# Mutations in a minibinder against Ezakiella TsaE

The target is the tRNA threonylcarbamoyladenosine biosynthesis protein TsaE from Ezakiella.

Target sequence: MKFELKSLDDTTSIAKKIAEILESGDVVFLEGDLGTGKTTFVNEIAKIYGTLAKSPTFSLVNLYDGEKRISHIDLYRLETIDEAYNIGIEEILDDDTIKFIEWPEILGDEPFDLKLTFKYEDGKRVLYLEGDALKRGDF

Starting binder sequence: GAEDYIREIRRHREFARREGMPEAAKRLADSTVERIRRGEGSALVLFLRFLSSFRRYLKRWLKELAR

Here is the predicted structure of the unmutated complex.
């Protein structure tokens, strides 16, 4: 499933639909190169849920607290799944937060509920969606 | 030993096949067996990590069945 993100309004519209279908405990993978909008998208979701930062900025794991509990995990600096295990990724994956995981590729075949792939195609920002969470709403 | 872990992983793979779980669950089993046979790290650790990830696949699959 593919969407063009031509403006901030497009991003906000998609973020609202995603926020409506996510459930406690869901795992959301965010793929895409640096600067494609992954972190900004997580912040949009957090705003929709009325949640505000934070953990300290030096942490790989950032917690958002409020009406919804979010864990935002950035695996960019990690090279192996063993390193992810060393930071406690299994405990986080099993908790009741909604997990947004950037650079999830080192997790291999770990299950997810939703995957967002951010790309530039012909100079335009594009978002691909996949995952069983999409069955919970109209896209 | 390692062969016991491999046998148990294969039982989980067969369950995933029989129940129609996502192909990724079967790939997880296959890749874990491969890593154990190659001697990559501890077979026990790889087995426990497999069980943890497989449980998360099972949780999602059961949730889909309840819909």
């Amino acid at each position: 499933m593919k969407f063009e993100l031509k403006s901030l309004d497009d991003t906000t519209s998609i973020a609202k639909k995603i926020a409506e279908i996510l459930e406690s405990g869901d795992v959301v993978f965010l793929e895409g190169d640096l600067g494609t909008g992954k972190t900004t998208f997580v912040n949009e979701i957090a705003k929709i849920y009325g949640t505000l930062a934070k953990s300290p900025t030096f942490s790989l794991v950032n917690l958002y607290d409020g009406e919804k509990r979010i864990s935002h995990i950035d695996l960019y600096r990690l090279e192996t799944i063993d390193e992810a295990y060393n930071i406690g990724i299994e405990e986080i994956l099993d908790d009741d937060t909604i997990k947004f995981i950037e650079w999830p590729e080192i997790l291999g075949d770990e299950p997810f509920d939703l995957k967002l792939t951010f790309k530039y195609e012909d100079g335009k920002r594009v978002l691909y969606l996949e995952g069983d969470a999409l069955k919970r709403g109209d896209f | 030993g390692a062969e016991d872990y491999i046998r148990e992983i294969r039982r989980h793979r067969e369950f995933a096949r029989r129940e129609g779980m996502p192909e990724a669950a079967k790939r997880l089993a296959d890749s874990t067996v491969e890593r154990i046979r190659r001697g990559e790290g501890s077979a026990l650790v790889l087995f426990l990590r497999f069980l943890s990830s497989f449980r998360r696949y099972l949780k999602r699959w059961l949730k889909e069945l309840a819909r």

All structures and binding outcomes here are predictions from modeled target–binder complexes, not measurements.

## E64D

The first variant shortens E64 in binder helix 3, which rests against target D132 despite their shared negative charge. The mutation is predicted to be harmless but brings no gain, so the starting binder remains the parent sequence, the best design so far. D64 loses the packing yet stays near D132, probably leaving the repulsion unresolved. Elsewhere, binder R49 adds packing against target D82.

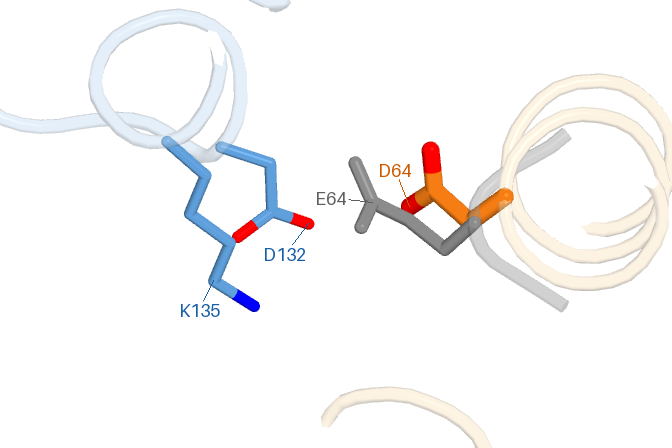
E64D is shown with the old side chain in gray, the new one in orange, and target D132 and K135 in blue. Here and below, any dashes link polar atoms that lie close in one sampled model; only those that persist from model to model count as bonds in the text.

## R56N

Binder R56, in helix 3, forms salt bridges with target D94 and E110 and lies against L93. Replacing it with asparagine gives a predicted loss, and the parent sequence stays. The variant cannot be placed reliably on the target, plausibly because a short, neutral side chain cannot bridge the two carboxylates.

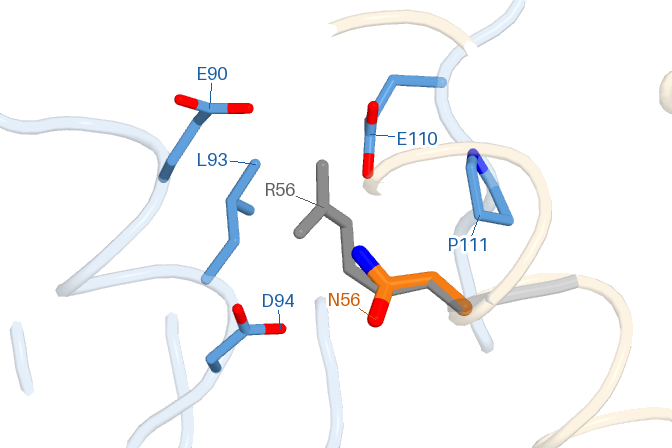
R56N is overlaid on the parent's pose, with target E90, L93, D94, E110 and P111.

## R56Q

Glutamine now replaces the same arginine, the partner of target L93, D94 and E110. This mutation is predicted to be harmful and is dropped. Again no dependable binding mode emerges, suggesting that one more methylene than asparagine does not make up for the missing guanidinium group.

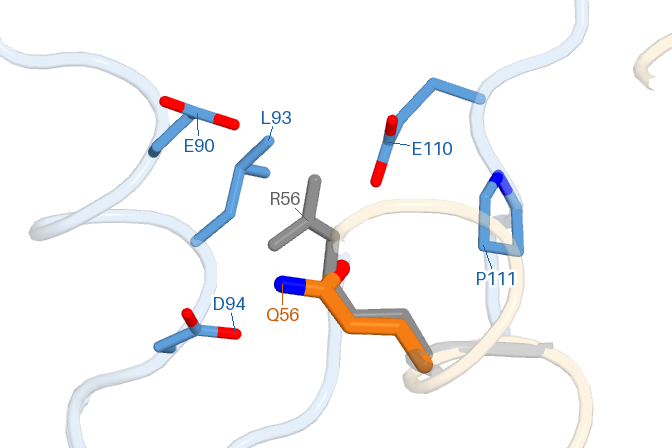
R56Q is superimposed on the parent's pose near target L93, D94 and E110.

## R60V

One turn along helix 3, binder R60 packs against target P111 and D113 and forms a salt bridge with the latter. Valine here is a predicted loss, so arginine stays. The variant's position on the target is uncertain. Valine lacks both the charge and the reach of arginine, and its branched side chain is less suited to a helix; any of these could contribute.

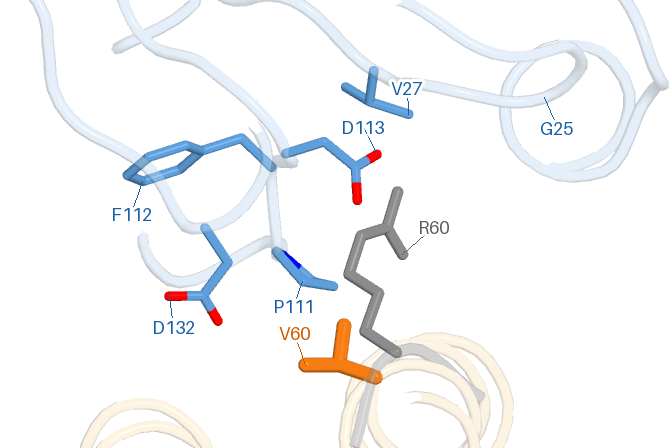
R60V is laid onto the parent's pose among target V27, P111, F112 and D113.

## S31N

In binder helix 2, S31 only grazes D109, a target loop residue. Changing it to asparagine produces a large predicted gain, and this variant becomes the parent sequence. N31 hydrogen-bonds to D109 and packs against it, while the salt bridge to D109 passes from binder R27 to R35. The slightly longer side chain appears to close a gap that serine leaves open.

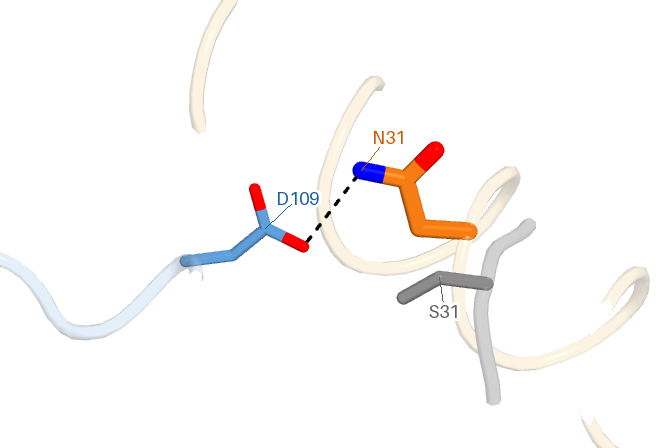
S31N is shown beside target D109.

## S52K

This variant puts lysine in place of binder S52, a helix 3 residue that hydrogen-bonds to target E90. The mutation is predicted to be harmful and is not kept. K52 forms a salt bridge with E90, and binder R56 gains contacts with the E90 backbone and target P111. However, R56 stops packing against target E110, and target D109 loses both its packing with binder N31 and its salt bridge with binder R35. The new charge pair may cost more in neighboring contacts than it provides.

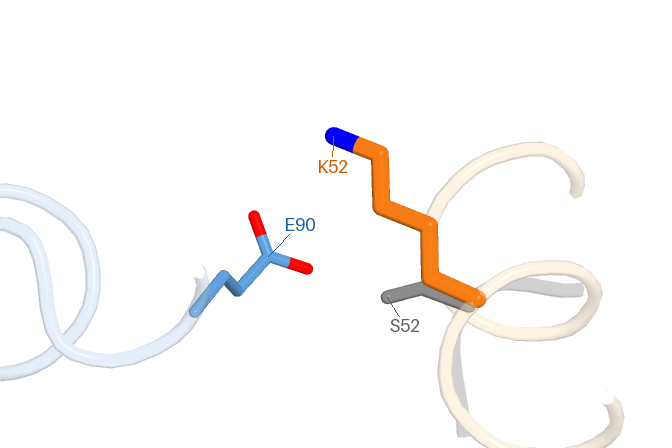
S52K appears next to target E90.

## R56N with N31 present

Asparagine is tried again at binder R56, which in this parent sequence pairs with target D94 and E110 and leans on L93 and E110. The predicted loss is large, and R56 is retained. No well-defined complex results, which suggests that the added contact from helix 2 cannot stand in for this arginine.

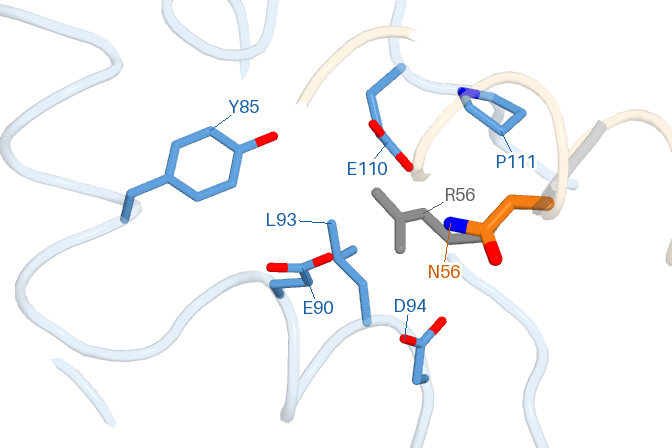
R56N is overlaid on the parent's pose, with target Y85, E90, L93, D94 and E110.

## K63H

Near the end of binder helix 3, K63 forms a salt bridge with target E23 while sitting close to the positive charge of target R136. Histidine at this position is predicted to be very harmful, leaving the parent sequence unchanged. The modeled placement becomes unreliable. Being shorter and mostly uncharged at neutral pH, histidine probably cannot maintain the pairing with E23.

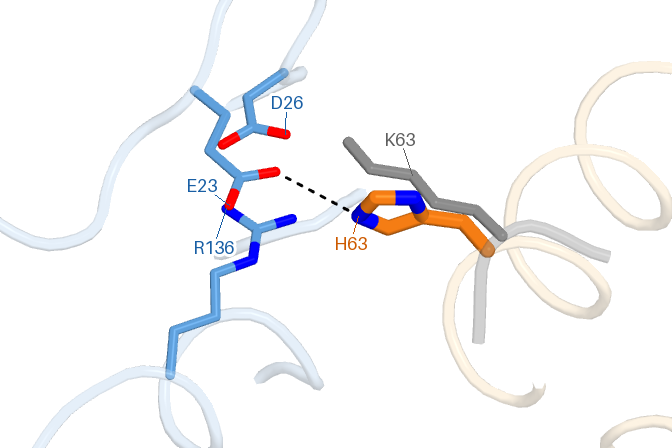
K63H is shown with target E23, D26 and R136.

## S53W

Binder S53, in helix 3, hydrogen-bonds to target E110 and here becomes tryptophan. A large predicted loss follows, and the variant is set aside. It has no trustworthy pose from which to read contacts, but an indole ring may simply be too bulky where the helix approaches the target loop.

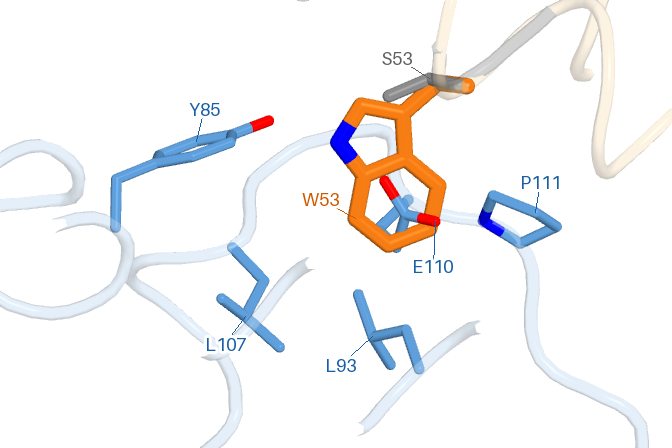
S53W is superimposed on the parent's pose among target Y85, L93, L107, E110 and P111.

## N31H

Histidine replaces binder N31, the helix 2 residue that packs against target D109 and hydrogen-bonds to it. The mutation is predicted to be strongly harmful, so N31 stays. How the variant would dock is unclear. Since asparagine outperforms both the smaller serine and the larger histidine, the site seems to need a hydrogen-bond donor of a particular size and shape.

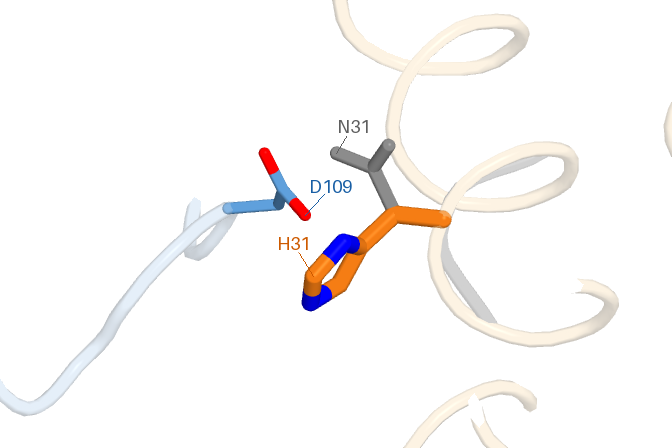
N31H is laid onto the parent's pose beside target D109.

## S52G

Glycine at binder position 52 removes the serine hydroxyl that bonds to target E90. This is predicted to be helpful, and the parent sequence now carries S31N and S52G. G52 has little contact with E90, which instead gains a salt bridge with binder R56. Serine and lysine both engage E90 themselves, so clearing the position may free that glutamate for the arginine, outweighing glycine's usual cost in a helix.

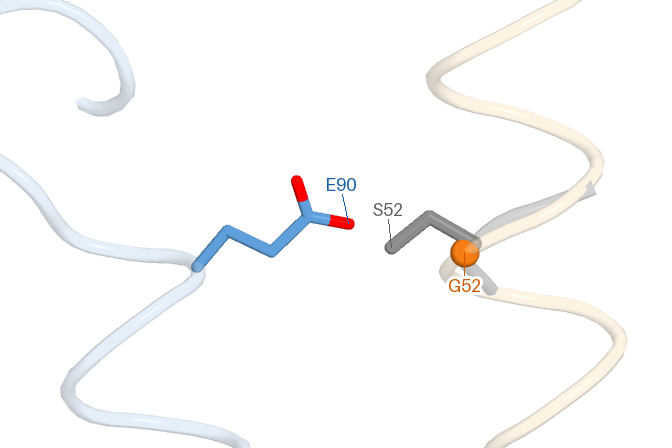
S52G is shown beside target E90.

## K63H with G52 present

The updated parent sequence receives histidine at K63, which still pairs with target E23 near R136. The result is a large predicted loss, and lysine is kept. H63 makes no lasting contact with the target, and the binder shifts position. The salt bridge may therefore help to hold this end of helix 3 in place.

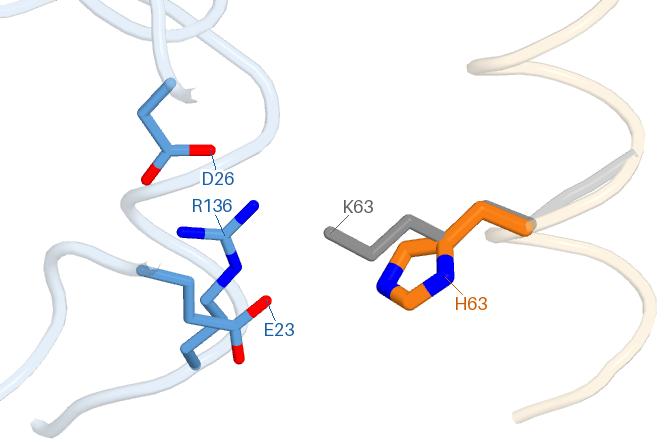
K63H appears with target E23, D26 and R136.

## R49M

Binder R49, in helix 3, lies against target D82 and Y85 and forms a salt bridge with D82. Exchanging it for methionine brings a predicted gain, and the mutation joins the parent sequence. M49 nestles against target I81, Y85, I89 and E90, a largely nonpolar patch that likely suits a flexible, uncharged side chain. D82 now takes hydrogen bonds from binder S42, perhaps offsetting the lost salt bridge. Binder R35 also bonds to the backbone of target I106, and binder R67 is no longer near the like-charged target R136, although binder R56 loses its packing against target E110.

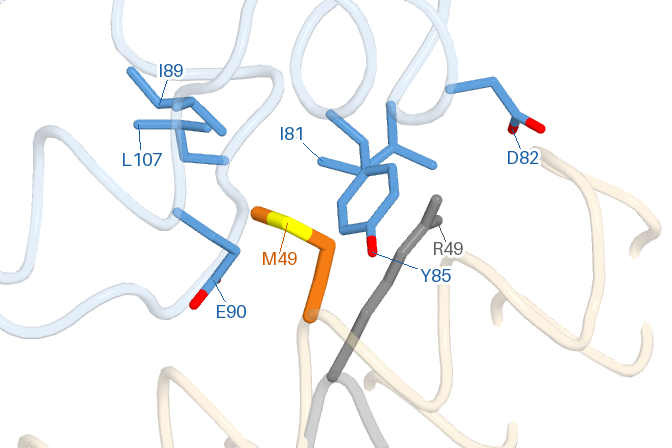
R49M is shown among target I81, D82, Y85, I89, E90 and L107.

## E14D

E14, in binder helix 1, has no persistent contact with the target. Shortening it to aspartate is predicted to be harmless, with no clear gain, and the parent sequence keeps E14. D14 does not engage the target either, which probably explains why this conservative mutation matters so little.

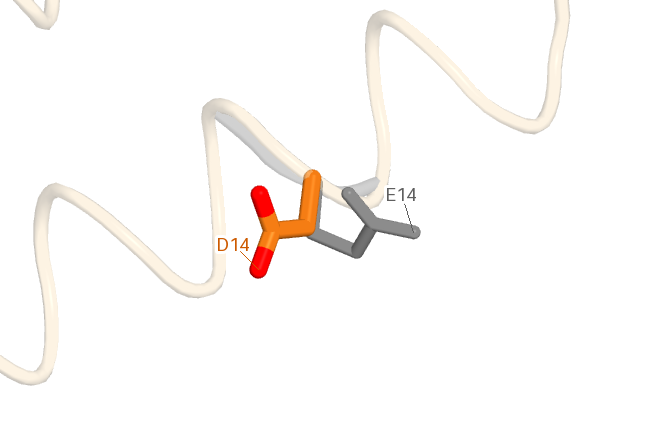
E14D is shown with no target residue near enough to draw.

## R56M

Binder R56 now forms salt bridges with target E90, D94 and E110 while resting on L93. Methionine in its place is predicted to be very harmful and is not carried forward. The variant finds no convincing binding position. Methionine could imitate the aliphatic stem of arginine, but it presumably leaves the three carboxylates without their shared partner.

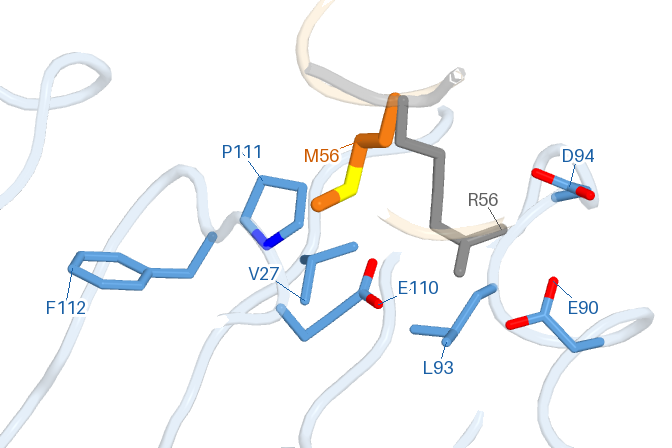
R56M is overlaid on the parent's pose near target E90, L93, D94, E110 and F112.

## R56K

Lysine keeps a positive charge at binder position 56, where arginine contacts target E90, L93, D94 and E110. The variant shows a large predicted loss, and the parent sequence stands. Its binding mode is uncertain. Charge alone seems insufficient: the broad guanidinium group can donate hydrogen bonds to several carboxylates at once, in an arrangement that lysine, methionine, glutamine and asparagine are unlikely to reproduce.

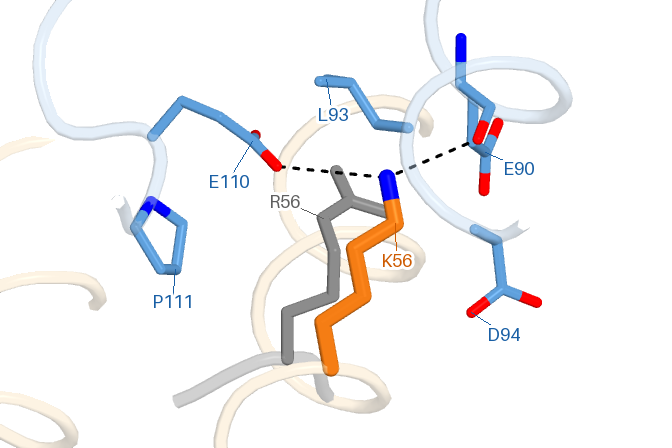
R56K is shown with target E90, L93, D94, E110 and P111.

## S31N, S52G and R49M together

The best design overall carries S31N, S52G and R49M, a large predicted gain over the starting binder, and its interface is modeled with confidence.

Final binder sequence: GAEDYIREIRRHREFARREGMPEAAKRLADNTVERIRRGEGSALVLFLMFLGSFRRYLKRWLKELAR

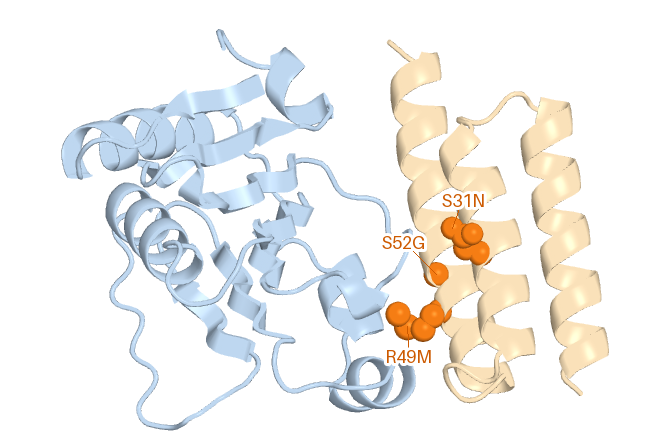
The whole final complex has the target in pale blue, the binder in pale orange, and the mutated positions as orange spheres.

The predictions favor a binder that meets this acidic surface with well-placed arginines on helix 3. Binder R56 spans target E90, D94 and E110, and every replacement tried is a predicted loss. Binder R60, against target P111 and D113, is favored over valine. Lysine is favored over histidine at binder position 63, although its salt bridge is not among the final design's contacts, so that explanation remains tentative.

Along the target loop, the predictions favor compact hydrogen-bond donors: binder N31 for target D109 and binder S53 for target E110. The patch at target I81, Y85 and I89 prefers methionine to arginine at binder position 49, with binder V45, L46 and L48 packing alongside. At binder position 52, glycine fares best of the residues tried, apparently by leaving target E90 to binder R56.

The mutations to avoid are replacements of R56, valine at 60, histidine at 31 or 63, and tryptophan at 53. Nor do the predictions reward every salt bridge: S52K creates one and is a predicted loss, whereas R49M gives one up and is a predicted gain.